# Editing a nanobody against a MarR family regulator

The target was a MarR family transcriptional regulator from Streptomyces.

Target sequence: MTGSASSQRAALENAVRLYGGYWDTVRGLHTLRDAGHEPQQKHTRRILRGLANDGLLVKVEDRPVRYRAVRTD

Starting nanobody, numbered sequentially along its chain: QLQLVESGGGLVQAGGSMRLSCAASGSFSDYGTGWHRQAPGKQRELVAAINDERSNNDDSVKGRFTISRDNTKNTVYLQMNSLKVEDTAVYYCARMDFSPLSFKTYWGQGTQVTVSS

Structure prediction before any mutation:
């Protein structure tokens, strides 16, 4: 286990804010690995869902789940 | 196959300006480009990113750094103004490639930016 849940959440949140665009679990895993984490798929899905609950992502597809980053000005 | 060529780093006095360039060769299905930096003893951090929809900066550099893209040259720039000693780091260009089966990130070799007081 590398990194805490807060650490992985922070890394993915930053990437969502700065890169924008569409997000799914595959992109989330890739992003976290690039940031030096060893993410698990289940945890990555939980982070993305949390970001959506917090208003940073909007779900745009359900099978498979895809999100779109909310624009920030 | 994809190659990234970074340029523009060097030594600058605090308060000064510098522009980094990241030129890509080859093509891929999609891209987003980010500038990351890594200071001695610290983790690599994303400081700015750009794609077809938007450009954004991390709060720590907001107002001082501007990311832009010249599609005719397939080049992304990072204009850095009001530089601080704390901006000293190796800066890496990262380009995203989207394929039907995976995401892949292409990294440059990095360029040193040193800000002296």
């Amino acid at each position: 286990m590398t990194g805490s849940a807060s650490s992985q959440r922070a890394a993915l949140e930053n990437a969502v804010r700065l890169y924008g665009g569409y997000w799914d679990t595959v992109r989330g895993l890739h992003t976290l690995r690039d940031a030096g984490h060893e993410p698990q798929q289940k945890h990555t899905r939980r982070i993305l869902r949390g970001l959506a609950n917090d208003g940073l992502l909007v779900k745009v597809e359900d099978r498979p789940v895809r999100y779109r980053a909310v624009r920030t000005d | 196959q994809l190659q990234l060529v970074e340029s523009g780093g060097g030594l600058v006095q605090a308060g000064g300006s510098m522009r980094l360039s990241c030129a890509a060769s080859g093509s891929f299905s999609d891209y987003g480009t980010g500038w990351h930096r890594q200071a001695p003893g610290k983790q690599r951090e994303l400081v700015a990113a750009i794609n077809d929809e938007r450009s954004n900066n991390d709060d720590s550099v907001k107002g001082r750094f501007t990311i832009s893209r010249d599609n005719t040259k397939n080049t992304v720039y990072l204009q850095m103004n009001s530089l601080k000693v704390e901006d000293t780091a190796v800066y890496y260009c990262a380009r995203m490639d989207f394929s039907p089966l995976s995401f892949k990130t292409y990294w440059g070799q990095g360029t040193q930016v040193t800000v002296s007081s």

All structures and effects described here were predicted, and none was measured.

1. The first edit, G34V, replaced a CDR1 glycine whose backbone hydrogen-bonded to target Y19. Its predicted effect on binding was negative, and the starting design remained the baseline. No reliable bound structure emerged, possibly because a side chain had little room beside that tyrosine.

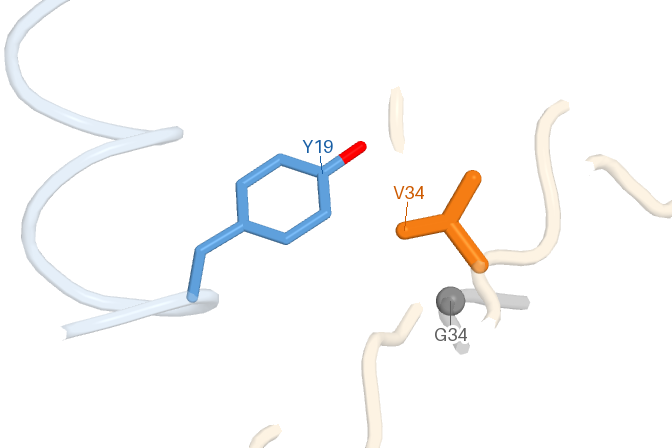
G34V beside target Y19, with the old residue gray, the new one orange and the target blue. Throughout, dashed lines are the polar contacts of just the one model drawn; the text goes by what most predictions agree on, which may be fewer bonds.

2. G32Y changed another CDR1 glycine, which only grazed target Y19. The edit was expected to leave the complex about as stable and was set aside. The new ring rested against Y19, but binder E53 lost its salt bridge to target R68, and binder R54 its hydrogen bonds to the backbone of target V16 and V70. These changes may have offset each other.

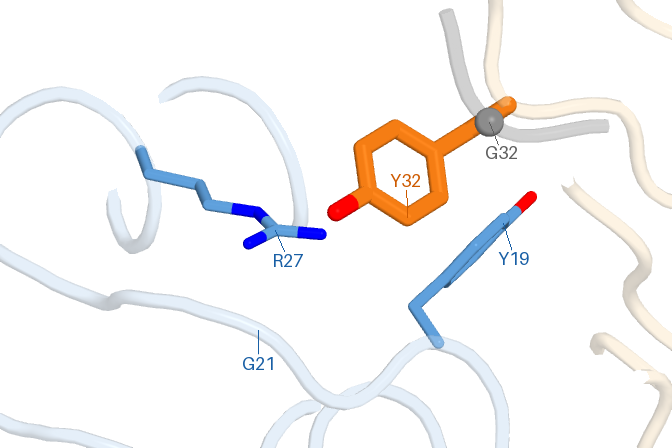
G32Y with target Y19, G21 and R27.

3. F98Y and F103V altered CDR3, where F98 had no lasting contact and F103 lay against target R27 and H30, its backbone bonding to the latter. Predicted affinity improved, and the pair entered the baseline. Y98 now met target R27, while V103 contacted target V26 and H30 without the backbone bond. Sharing this helical surface between two residues may have improved the fit.

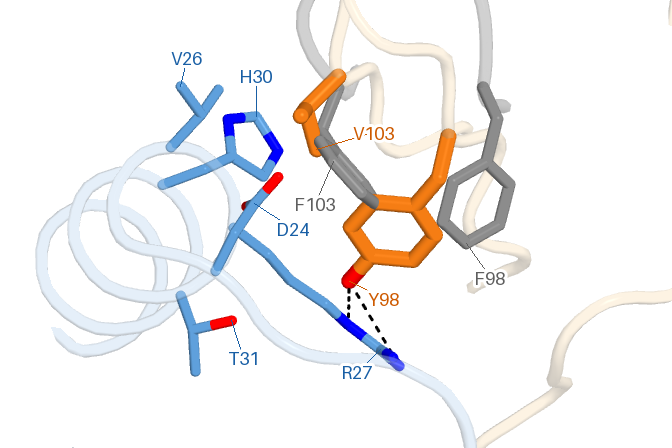
F98Y and F103V with target V26, R27 and H30.

4. G32M and the CDR3 edit A94W enlarged two residues at the fringe of target Y19. The computed effect on binding was strongly negative, and both were dropped. The complex could not be modelled reliably. Crowding around the tyrosine was plausible, though neither edit was tested alone.

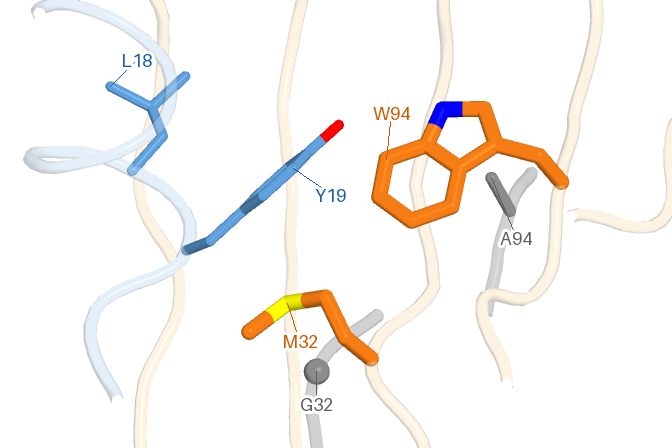
G32M and A94W with target L18 and Y19.

5. T33R and G34E put charges in CDR1, where T33 brushed target Y19 and the G34 backbone bonded to it. The pair was expected to weaken the complex greatly and was discarded. As with valine at position 34, no dependable binding mode appeared, which again suggested limited space, although the arginine could have contributed.

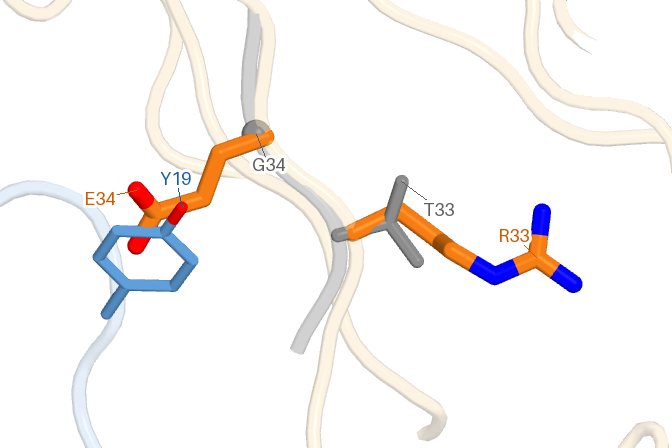
T33R and G34E near target Y19, with the variant laid onto the earlier design's pose.

6. This round combined N57A in CDR2 with M96I and L101G in CDR3. N57 had grazed target L18, M96 had packed against target Y19, and L101 had lacked a steady partner. Predicted affinity rose sharply, and all three joined the baseline. A57 and I96 kept their predecessors' contacts, while the G101 backbone hydrogen-bonded to target D24 and binder P100 reached target R66. Glycine may have let the loop settle closer, but the credit could not be divided.

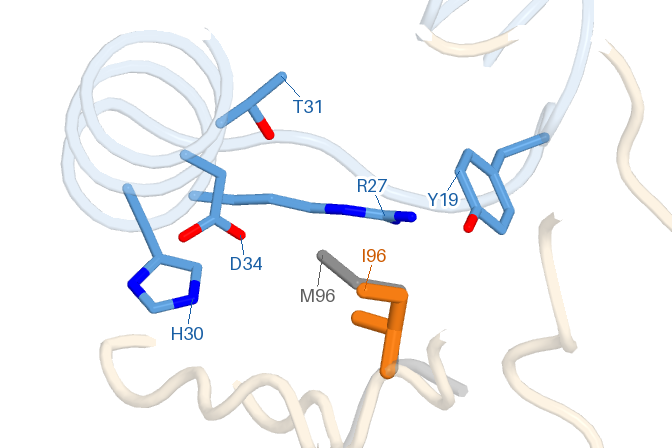
M96I with target Y19, R27 and H30.

7. I96A, S102W and T105K changed CDR3. I96 had rested on target Y19, S102 had skimmed target V26, and T105 had hydrogen-bonded to target H30 and D34. The modelled effect on binding was negative, so the baseline stood. K105 still bonded to H30 and formed a salt bridge with D34, and W102 stayed peripheral. However, A96 lost Y19, and binder Y98 lost contacts it had by then made with target Y22 and D24. Lost packing probably outweighed the new ion pair.

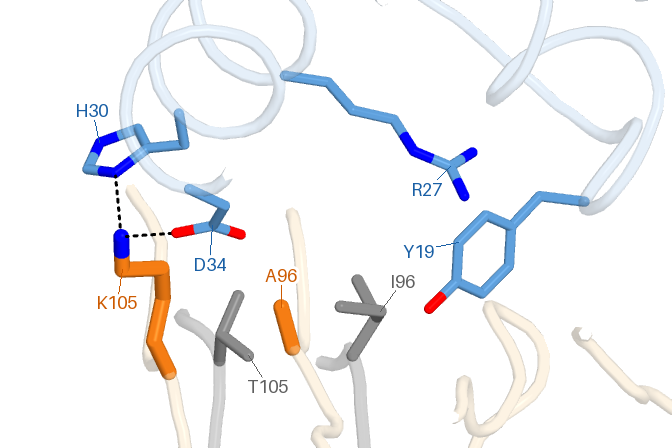
I96A and T105K with target Y19, H30 and D34.

8. G32N and A94E changed residues bordering target Y19, while R54Y replaced a CDR2 arginine that bonded to the backbone of target R17 and touched target G20. The set was expected to weaken the complex and was not kept. N32 hydrogen-bonded to target Y19 and R27, E94 bonded to Y19, and Y54 lay against target R71. Yet E94 sat near the like charge of target D34, binder E53 lost a salt bridge to R71, and binder L46 lost target N14 and A15. Repulsion and these losses may have cost more than the new bonds supplied.

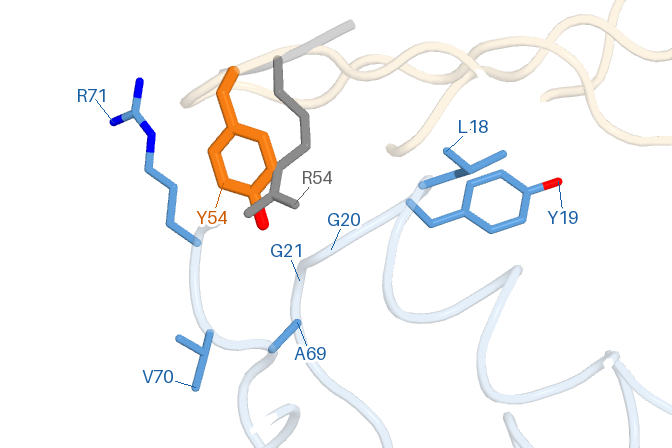
R54Y with target G20, V70 and R71.

9. G101W replaced the glycine whose backbone bonded to target D24. Predicted affinity stayed near the baseline, which retained glycine. Tryptophan preserved the bond and added packing against target D24, V26 and P64. The position evidently had room, but the contacts did not explain why filling it brought no gain.

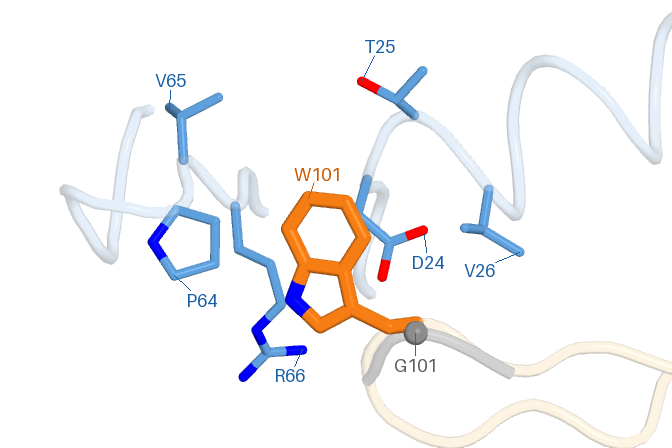
G101W with target D24, V26 and P64.

10. T33V, G34N and the CDR2 edit N51D surrounded target Y19, which T33 brushed and both G34 and N51 held by hydrogen bonds. The predicted effect on binding was negative, and none was retained. N34 packed against and bonded to Y19, but V33 drifted away and D51 lost the bond to its backbone. Binder L46 and R54 also lost hydrogen bonds and E53 a salt bridge, although binder N56 gained a bond. Aspartate lacks asparagine's side-chain donor, which may have mattered.

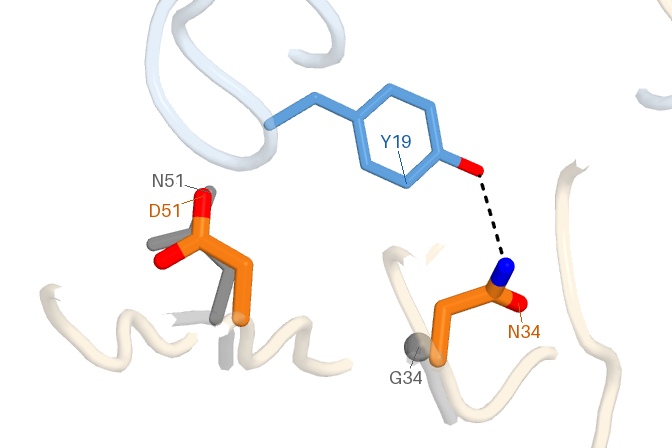
G34N and N51D with target Y19.

11. G32P put proline in place of the glycine at the edge of target Y19. The edit was expected to strengthen the complex and became part of the baseline. Proline packed against the tyrosine without the losses elsewhere seen with G32Y. Its compact ring probably fitted better and may have stiffened CDR1.

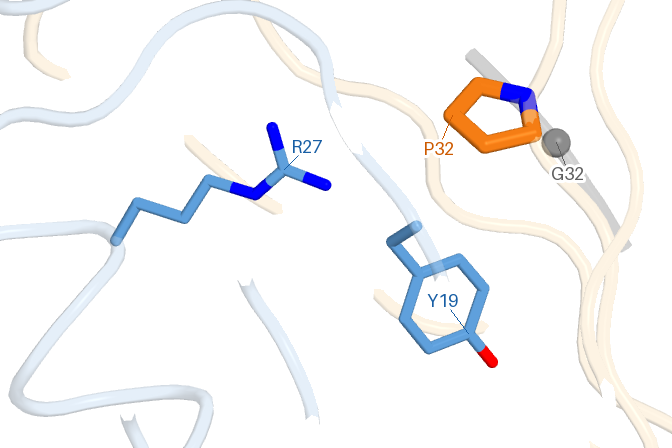
G32P with target Y19 and R27.

12. Y98I and K104W altered CDR3. Y98 had contacted target Y22, D24 and R27, hydrogen-bonding to D24, whereas K104 had scarcely reached target H30. Computed affinity showed no clear departure from the baseline, which was retained. I98 kept only R27, W104 remained marginal, and binder P100 and G101 lost their links to target R66 and D24. A new backbone bond from binder V103 to H30 may have compensated.

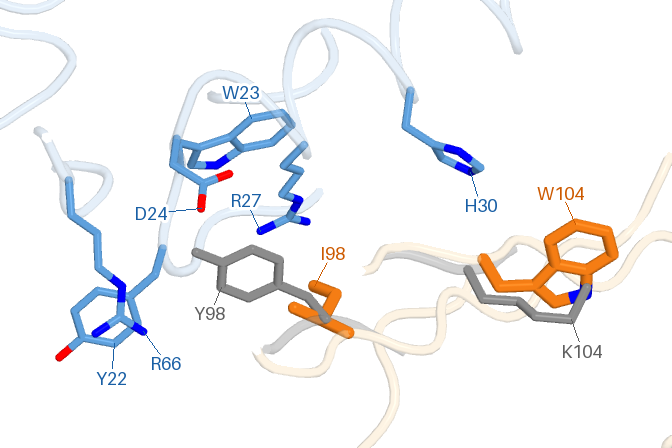
Y98I and K104W with target Y22, D24, R27 and H30.

13. R54S, I96Q and G101L replaced residues that engaged the target at the R17 backbone, Y19 and D24, respectively. The modelled effect on binding was negative, and the edits were dropped. S54 and L101 had no stable partners, binder P100 left target R66, and Q96 hydrogen-bonded to target R27 and T31. These polar bonds apparently could not make up for the combined losses.

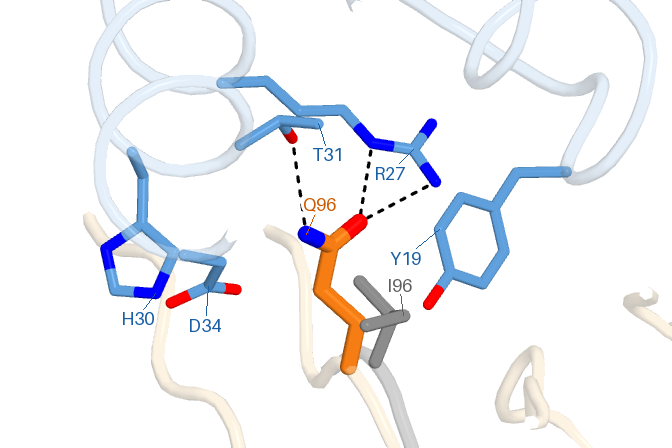
I96Q with target Y19, R27 and T31.

14. Y98F, G101A and V103L changed two residues that bonded to target D24 and a third that lay against target V26 and H30. They were expected to weaken the complex greatly, so the baseline held. Both D24 bonds vanished, F98 merely grazed target R27, and binder P100 lost target R66, while L103 met R27 and H30. The loop may have been unseated, although similar losses had been tolerated in round 12.

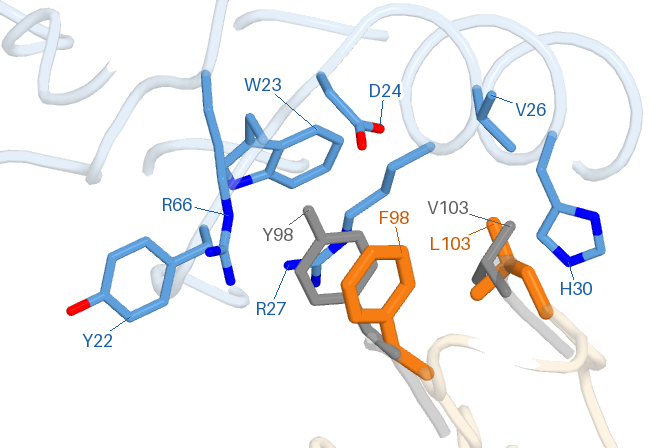
Y98F and V103L with target D24, V26, R27 and H30.

15. K104R exchanged positive side chains at the margin of target H30. Predicted affinity was essentially level with the baseline, and lysine stayed. Arginine made equally little contact, which probably explained the indifference.

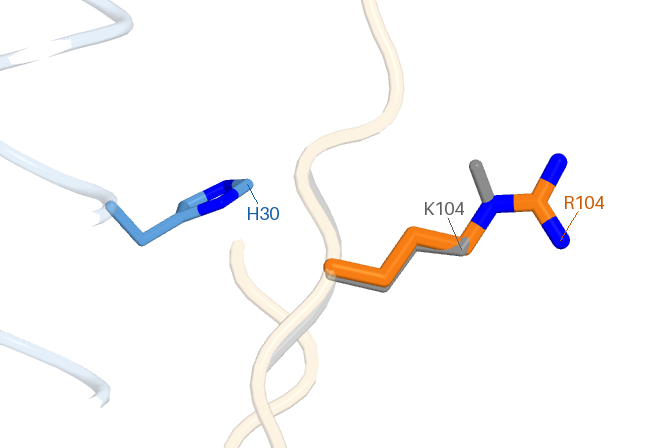
K104R with target H30.

16. Y31A, T33V and I96V changed one residue with no steady contact, one that skimmed target Y19 and one that packed against it. The computed effect on binding was neutral, and the baseline was unchanged. The contacts remained much the same, suggesting that valine supplied enough nonpolar surface at position 96.

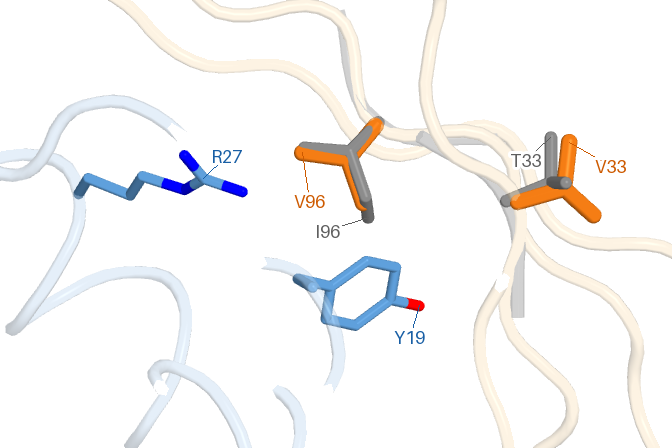
T33V and I96V with target Y19 and R27.

17. S29V replaced a CDR1 serine that had no persistent target contact. It was expected to leave the complex about as strong and was not adopted. Valine also found no partner, presumably because it lay outside the interface.

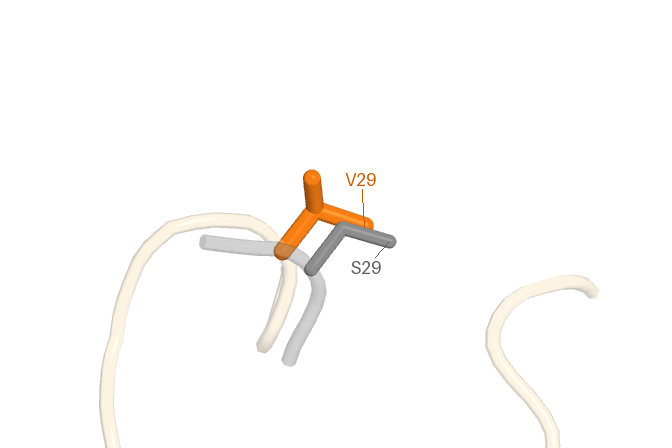
S29V, with no target residue near enough to be drawn.

The best design was the baseline set in round 11, carrying G32P, N57A, M96I, F98Y, L101G and F103V. It was predicted to bind far better than the starting nanobody, with a confidently modelled interface.

Final sequence: QLQLVESGGGLVQAGGSMRLSCAASGSFSDYPTGWHRQAPGKQRELVAAINDERSNADDSVKGRFTISRDNTKNTVYLQMNSLKVEDTAVYYCARIDYSPGSVKTYWGQGTQVTVSS

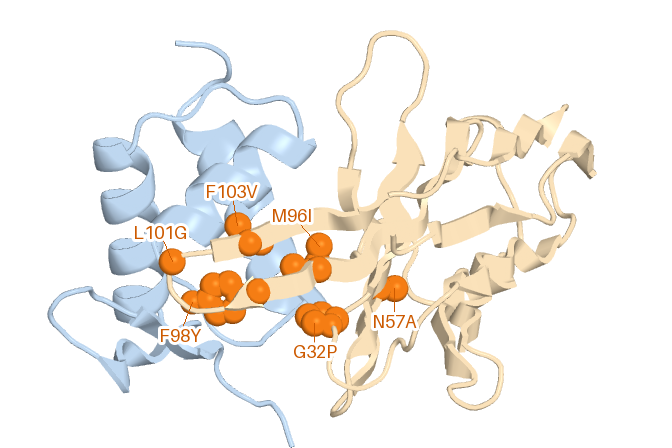
The whole final complex, with the target pale blue, the binder pale orange and the side chains changed from the start as orange spheres.

The predictions favored a close fit around target L18 and Y19. Binder P32, L46, A49 and a medium-sized nonpolar residue at 96, such as isoleucine or valine, supplied packing. Polar binder residues H36, N51, R54 and N56 supplied hydrogen bonds to Y19 and the neighboring backbone, and acidic E53 paired with target R71.

In CDR3 they favored Y98 together with a compact V103 against target Y22, D24, V26, R27 and H30. Binder P100 met target R66, either glycine or tryptophan at 101 allowed a backbone bond to D24, and polar T105 bridged target H30 and D34. Binder positions 29, 31 and 104 tolerated the changes tried.

Predicted binding fell whenever a variant replaced G34, put bulk or negative charge at 94, removed nonpolar packing at 96, or replaced N51 or R54. Except for G34V, those warnings came from combined edits and were less certain.